# Side-chain replacements in a nanobody against a ribbon-helix-helix protein

The target was a ribbon-helix-helix domain-containing protein from Pseudomonadota.

Target sequence: MKEITRTQTGVRLESRLLKVLKALATELDLSLGDLLEGIVLHAFEGKAPFSQVTLKKIRTLRAVYGARAHENER

Starting nanobody, numbered sequentially rather than by an antibody scheme: QVQLQESGGGLVQAGGSLRLSCAASAAISNFYIMGWYRQAPGKERAAAAAARRDGRTNAADSVKGRFTISRDNAKNTVYLQMNSLKPEDTAVYYCAAGYIPDEEAAYWGQGTQVTVSS

Here is the predicted structure of the unmutated complex.
């Protein structure tokens, strides 16, 4: 067997981004770790992780938590 | 780079059973979600059943209670047990693997034909 091993680690993320990630994980019924792993594996393979439907949901969540693409430059 | 190969399709009488297998060229534990889709003649490909890495499964309403998906990480294989088959289950069945549920699969098999005769 087998063998998925997973290690706990800590990271520091911008707080509004983290709220969006947690909300998205809840929407997809995933743990935060599984969501992040899926995003990262898509990125390592050069593939987009989300459909346009999900990207629209992400834009809505970012607006709710103030984590828009252009708001962190002030 | 990851190949999925389906097997186990064929001709079966209504009421019968078949078990499809999907062998992967890489560890299936790398994929959070694995599933079976089917495409009937003249129809769009639609999800039939899916299994998450954490053991949860779901199935389309049209096959719920009749189809069971399972994952065997040691054999790198996903199975679809199909019971109480009906002529409307006739389709090409595709194995798919992905990293995020309800998003597009990262890899697809070439498909296996299932034909259910009345």
């Amino acid at each position: 067997m087998k063998e998925i091993t997973r290690t706990q680690t800590g990271v520091r993320l911008e707080s509004r981004l983290l709220k969006v990630l947690k909300a998205l994980a809840t929407e997809l019924d995933l743990s935060l770790g599984d969501l992040l792993e899926g995003i990262v594996l898509h990125a390592f393979e050069g593939k987009a992780p989300f459909s346009q439907v999900t990207l629209k949901k992400i834009r809505t969540l970012r607006a709710v938590y103030g984590a828009r693409a252009h708001e962190n430059e002030r | 780079q990851v190949q999925l190969q389906e097997s186990g399709g064929g001709l079966v009488q209504a009421g019968g059973s078949l078990r499809l297998s999907c062998a992967a060229s890489a560890a299936i534990s790398n994929f959070y979600i694995m599933g079976w889709y089917r495409q009937a003649p003249g129809k769009e490909r639609a999800a039939a059943a899916a299994a998450r890495r954490d053991g949860r499964t779901n199935a389309a309403d049209s096959v719920k209670g009749r189809f069971t998906i399972s994952r065997d990480n040691a054999k790198n294989t996903v199975y679809l047990q199909m019971n109480s088959l009906k002529p409307e289950d006739t389709a090409v069945y595709y194995c798919a693997a992905g990293y995020i549920p309800d998003e597009e699969a990262a890899y697809w098999g070439q498909g296996t034909q299932v034909t259910v005769s009345s």

All structures and binding outcomes described here were computed, and none was measured.

## CDR3 and the target's His42 helix

The first design changed the binder's tyrosine 99 to asparagine, and predicted binding was weaker. The tyrosine had lain against the target's Gly38, Leu41, His42 and Glu45, with a hydrogen bond to Glu45. The new complex could not be modelled reliably, but asparagine is probably too short and polar to cover this helix surface. The starting design was retained.

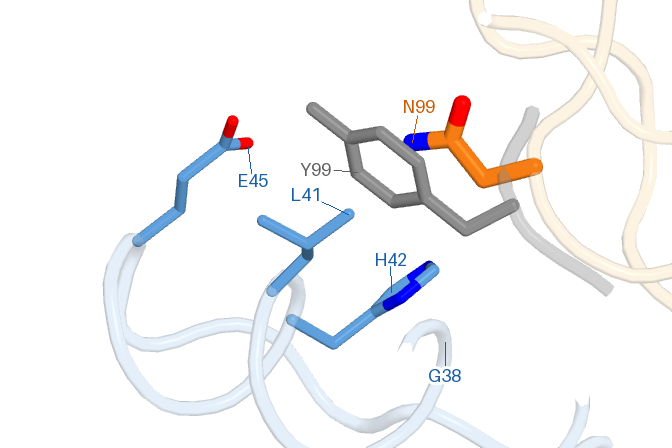
Tyrosine 99 to asparagine near the target's Gly38, Leu41, His42 and Glu45, with the old side chain gray, the new one orange and target residues blue. Here and below, any dashes link polar atoms that lie close in one sampled model; the text counts only contacts that most of the models share.

Replacing isoleucine 100 with phenylalanine was predicted to stabilize the complex. The ring kept isoleucine's contacts with the target's Gly38, His42 and Phe50 and also reached Leu30, Leu35 and Ile39, apparently filling a hydrophobic pocket more completely. This became the best design so far.

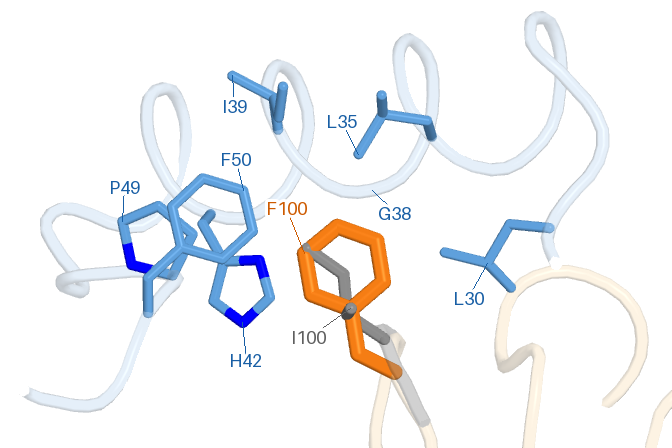
Isoleucine 100 to phenylalanine among the target's Leu30, Leu35, Ile39, His42 and Phe50.

The next design combined asparagine 30 to isoleucine, arginine 53 to glutamine, phenylalanine 100 to serine and glutamate 103 to threonine, and was expected to reduce affinity sharply. No dependable binding position emerged. The binder's Asn30 had been peripheral, but Arg53 had formed salt bridges with the target's Asp34 and Glu37, Phe100 had filled the pocket, and Glu103 had hydrogen-bonded to the target's Ser51 and Thr54. The loss could not be assigned to any one replacement.

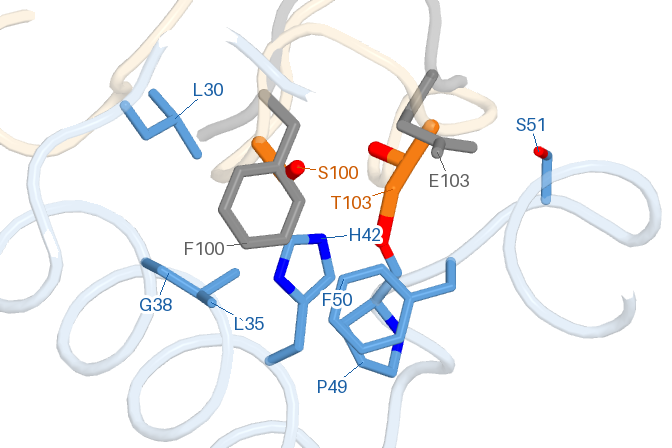
Phenylalanine 100 to serine and glutamate 103 to threonine near the target's Leu35, His42, Phe50 and Ser51.

With glutamate 103 to tyrosine alone, predicted binding was far weaker, and the binder's placement was again uncertain. Glutamate had rested against the target's Phe50 while accepting hydrogen bonds from Ser51 and Thr54. A bulky phenol probably could not reproduce this compact polar arrangement.

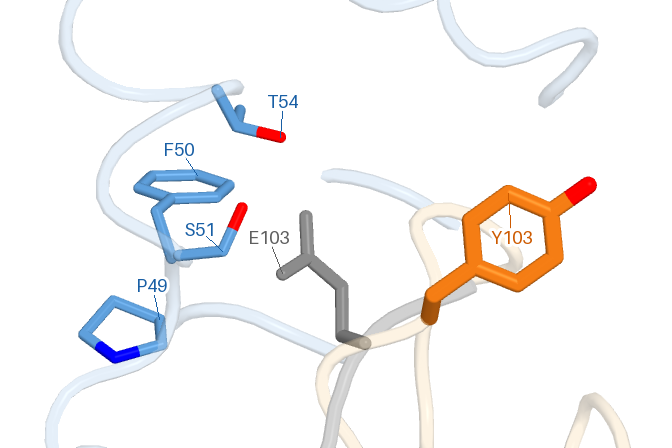
Glutamate 103 to tyrosine beside the target's Phe50, Ser51 and Thr54.

Glycine 98 to asparagine was expected to hurt. Glycine had made no lasting contact, whereas asparagine hydrogen-bonded to the target's His42, and the binder's Asp102 gained bonds to Ser51. However, the binder's Tyr32, Arg53 and Phe100 lost contact with the target's Asp34, Arg6 and Leu35, respectively, which may have outweighed the gains. The design with Phe100 as its only replacement stayed ahead.

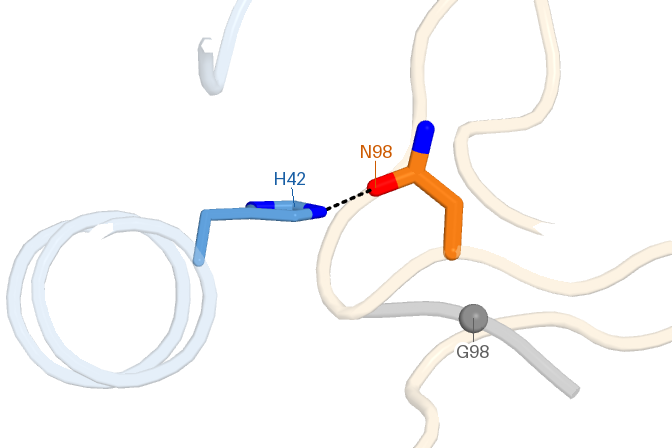
Glycine 98 to asparagine beside the target's His42.

## The loops around the pocket

When tyrosine 32 to valine, asparagine 58 to tyrosine, glycine 98 to asparagine and phenylalanine 100 to isoleucine were made together, the modelled interface improved. Val32 only grazed the target's Leu30, where tyrosine had contacted both Leu30 and Asp34, and position 58 stayed clear of the target. Asn98 bonded to the target's His42, while Ile100 returned to its smaller footprint on Gly38, His42 and Phe50.

Elsewhere, the binder's Arg52 and Pro101 engaged the target's Leu28 and framework Asn76 reached its Met1, while Glu103 loosened its hold on Phe50 and Ser51. The combination was carried forward as the best design so far. Asn98 had been unfavorable alone, so its effect probably depended on the accompanying replacements.

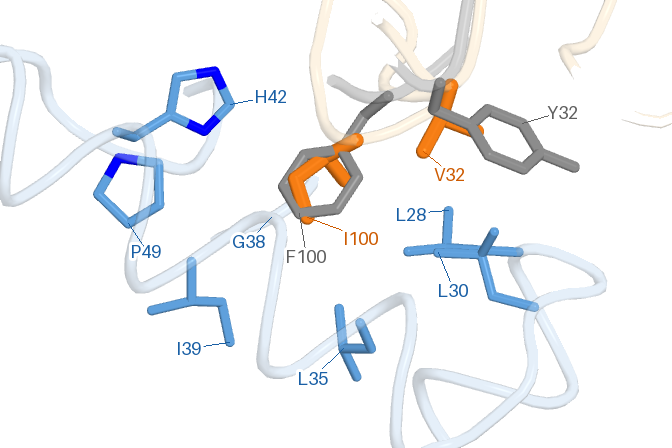
Phenylalanine 100 to isoleucine and tyrosine 32 to valine near the target's Leu28, Leu30, Ile39 and His42.

Alanine 106 to glycine left predicted binding essentially unchanged and was not adopted. Both residues hydrogen-bonded to the target's Lys47 through their own backbone, which suggested that the methyl group was dispensable.

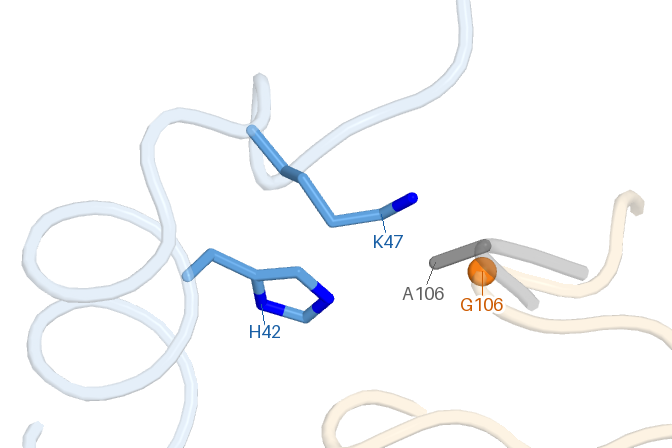
Alanine 106 to glycine near the target's His42 and Lys47.

Shortening glutamate 104 to aspartate was predicted to destabilize the complex. Either acid lay against the target's Ser51, but the binder's Asn98 lost its bond to His42, Arg52 its bond to the Leu28 backbone, and Glu103 its contact with Val53. The shorter side chain may have altered how the loop sat.

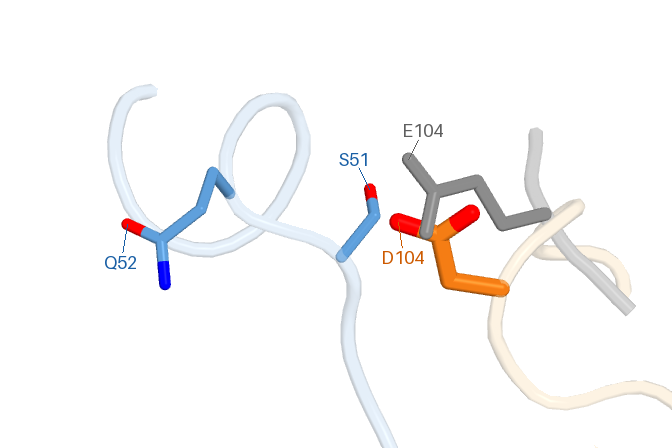
Glutamate 104 to aspartate beside the target's Ser51 and Gln52.

## CDR1, CDR3 and the rim of the site

The replacement of serine 29 with asparagine was expected to reduce affinity. Serine had sat loosely near the target's Met1, Ile4, Arg6, Glu37 and Leu41, and asparagine settled against Ile4. The binder's Arg53 lost its salt bridge to Glu37 and Asn76 left Met1, suggesting that extra bulk here disturbed nearby contacts.

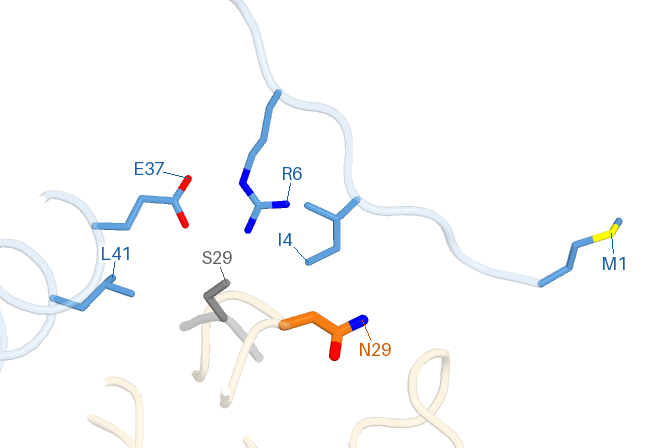
Serine 29 to asparagine near the target's Met1, Ile4, Arg6, Glu37 and Leu41.

A design with valine 32 to tyrosine, tyrosine 58 to asparagine, asparagine 98 to glycine and glutamate 103 to arginine had weaker predicted binding. Tyr32 recovered its contacts with the target's Leu30 and Asp34, and position 58 still made none. Gly98 could not bond to the target's His42, and Arg103 only skimmed Ser51 and Val53, where glutamate had rested on Val53. Because the first three replacements restored starting residues, their effect could not be separated from the charge reversal.

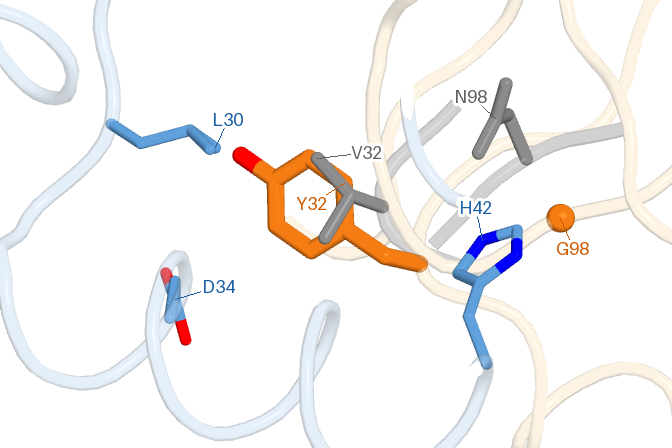
Valine 32 to tyrosine and asparagine 98 to glycine near the target's Leu30, Asp34 and His42.

Valine 32 to tyrosine, asparagine 98 to glycine and glutamate 103 to arginine were then combined with tyrosine 58 to serine, and the modelled interface again deteriorated. Contacts at the replaced positions matched those of the preceding design, with Ser58 also away from the target. In both designs, the binder's Ile28 and Asn76 lost contact with the target's Leu41 and Met1, respectively.

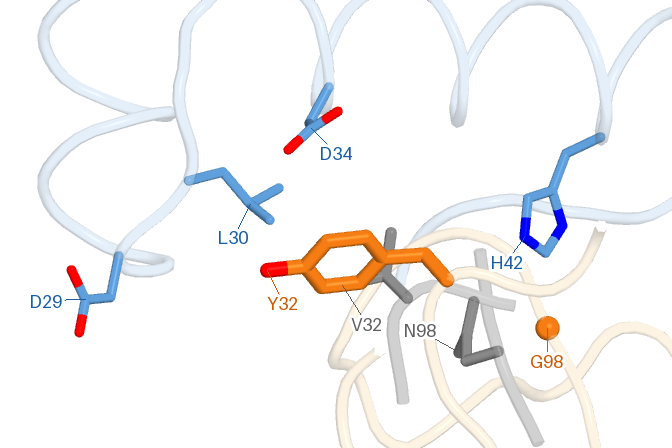
Valine 32 to tyrosine and asparagine 98 to glycine beside the target's Asp29, Leu30, Asp34 and His42.

Tyrosine 107 to lysine was predicted to destabilize the complex severely. Tyrosine had hydrogen-bonded to the target's Glu45 and lain against Lys47. Lysine formed a salt bridge with Glu45 but also brought a positive charge close to Lys47. Repulsion and the loss of the ring probably cost more than the new ion pair supplied.

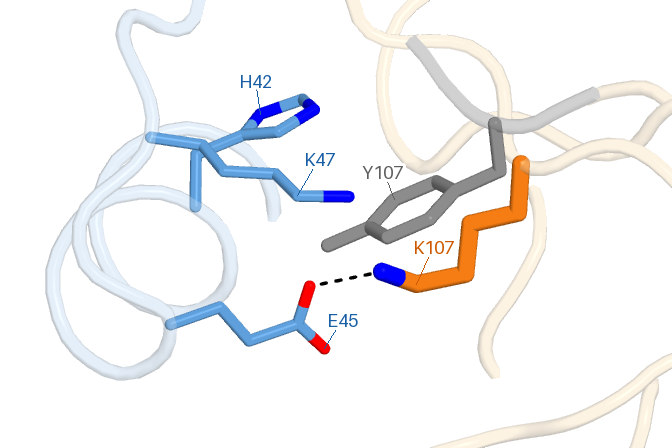
Tyrosine 107 to lysine near the target's His42, Glu45 and Lys47.

Alanine 27 to asparagine was expected to hurt. Alanine had only brushed the target's Met1 and Glu45, while asparagine bonded to the Lys2 backbone and contacted Ile4. The binder's Ile28, Pro101 and Glu103 lost hold of the target's Leu41, Leu28 and Val53, respectively, apparently a poor exchange for contacts at the target's N-terminus.

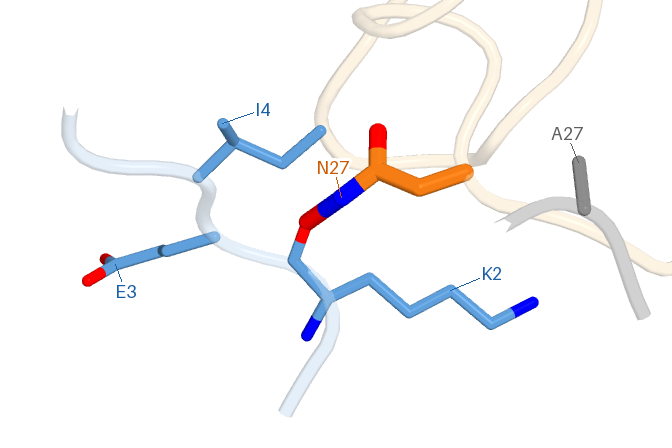
Alanine 27 to asparagine near the target's Lys2, Glu3 and Ile4, with the old binder laid onto the new pose.

Isoleucine 100 to phenylalanine, repeated in the best design so far, gave weaker predicted binding. The ring again covered more of the pocket, adding the target's Leu35, Ile39 and Pro49. However, the binder's Arg52 lost its bond to the Leu28 backbone, as it also had when phenylalanine was first introduced, and Arg53 lost its salt bridge to Glu37. The preferred size at position 100 appeared to depend on the rest of the binder, and isoleucine was kept.

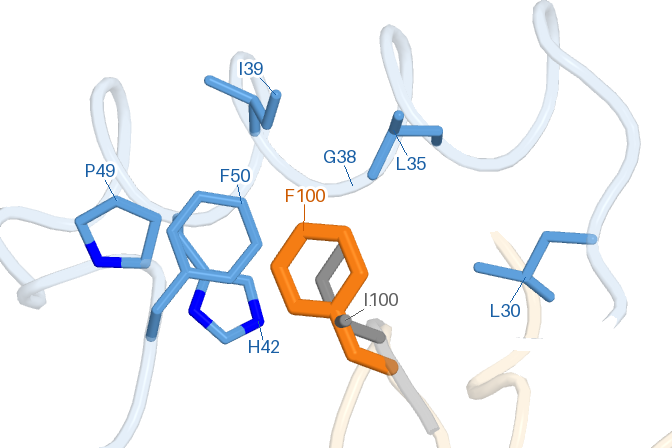
Isoleucine 100 to phenylalanine among the target's Leu35, Ile39, His42, Pro49 and Phe50.

With serine 29 to phenylalanine, the modelled interface deteriorated. Serine's loose contacts gave way to a ring against the target's Leu41, while the binder's Ile28 lost that same partner and Asn76 left Met1. Together with the asparagine result, this suggested that position 29 suited a small side chain.

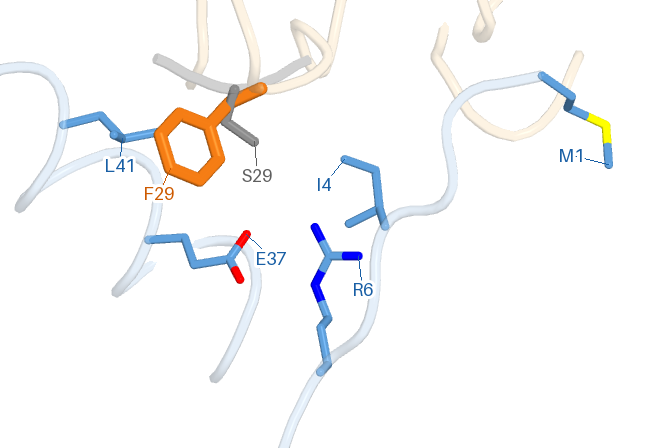
Serine 29 to phenylalanine near the target's Ile4, Arg6, Glu37 and Leu41.

## The CDR3 flank and CDR2

Alanine 105 to phenylalanine was expected to enhance affinity, and the result became the best design so far. Neither residue made steady contact with the target, so direct interactions did not explain the gain. The binder's Ile100 added the target's Ile39 and Pro49, and Ser29 bonded to Glu37, although Arg53 lost Glu37 and Pro101 lost the target's Leu28. The ring may have acted indirectly by supporting the shape of CDR3.

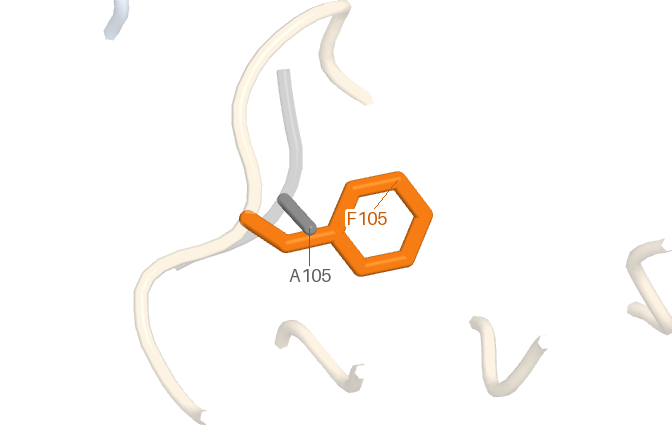
Alanine 105 to phenylalanine, with no target residue close enough to be drawn.

Aspartate 102 to serine made no appreciable difference to predicted binding, and aspartate was retained. Aspartate had hydrogen-bonded to the target's Ser51 and Thr54, whereas serine only grazed Ser51. The binder's Glu103 gained a bond to Ser51, so the neighboring acid may have compensated.

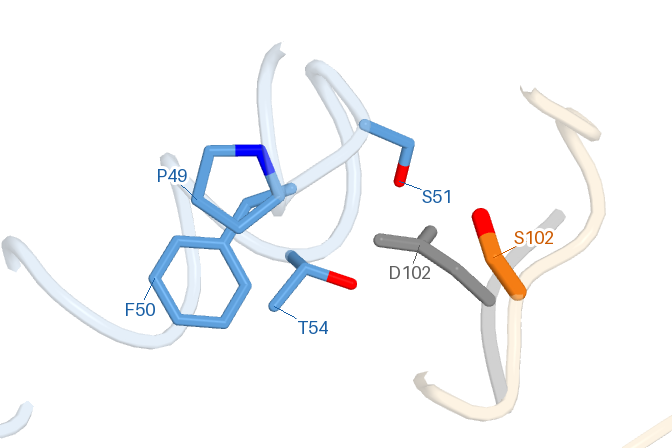
Aspartate 102 to serine near the target's Phe50, Ser51 and Thr54.

Arginine 52 to asparagine was predicted to destabilize the complex. Arginine had hydrogen-bonded to the backbone of the target's Leu28 and Asp29, where a helix gives way to a loop. Asparagine made no lasting contact, probably because it was too short to reach these carbonyl groups.

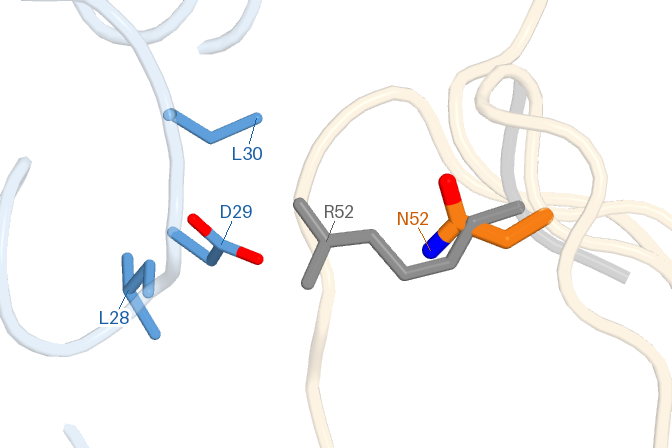
Arginine 52 to asparagine near the target's Leu28, Asp29 and Leu30.

## The interface as a whole

The best design overall carried tyrosine 32 to valine, asparagine 58 to tyrosine, glycine 98 to asparagine and alanine 105 to phenylalanine, with isoleucine restored at position 100. Its predicted binding was far stronger than that of the starting nanobody, and its interface was modelled with confidence.

Final sequence: QVQLQESGGGLVQAGGSLRLSCAASAAISNFVIMGWYRQAPGKERAAAAAARRDGRTYAADSVKGRFTISRDNAKNTVYLQMNSLKPEDTAVYYCAANYIPDEEFAYWGQGTQVTVSS

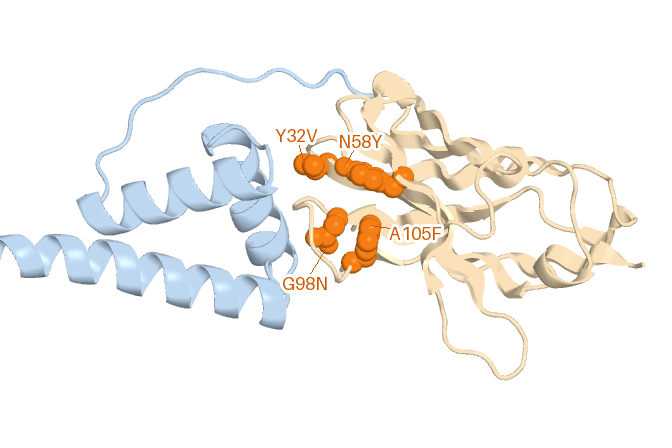
The whole final complex, with the target pale blue, the binder pale orange and side chains that differ from the start as orange spheres.

The predictions favored a hydrophobic CDR3 core: Tyr99 over the target's Gly38, Leu41 and His42, and a nonpolar residue at position 100 beside Ile39, Pro49 and Phe50. Isoleucine suited the later background, although phenylalanine had suited the first. Tyr107 matched the target's Glu45 and Lys47 by offering a ring and a hydrogen bond without a charge.

Around this core, the predictions favored the long Arg52 for reaching the target's Leu28 and Asp29 backbone, and acidic residues at positions 102 to 104 near its Ser51, Val53 and Thr54, though Asp102 was replaceable. The binder's Arg53 and Arg56 formed salt bridges with the target's Asp34 and Asp29, but neither was tested alone. Phe105 was favored without touching the target, while the individual contributions of Val32, Tyr58 and Asn98 remained unresolved.

The predictions argued against larger side chains at binder positions 27 and 29, shorter ones at 52, 99 and 104, tyrosine at 103, and a positive charge beside the target's Lys47. New contacts were often accompanied by losses elsewhere, so a replacement was best judged by its modelled effect on the whole interface.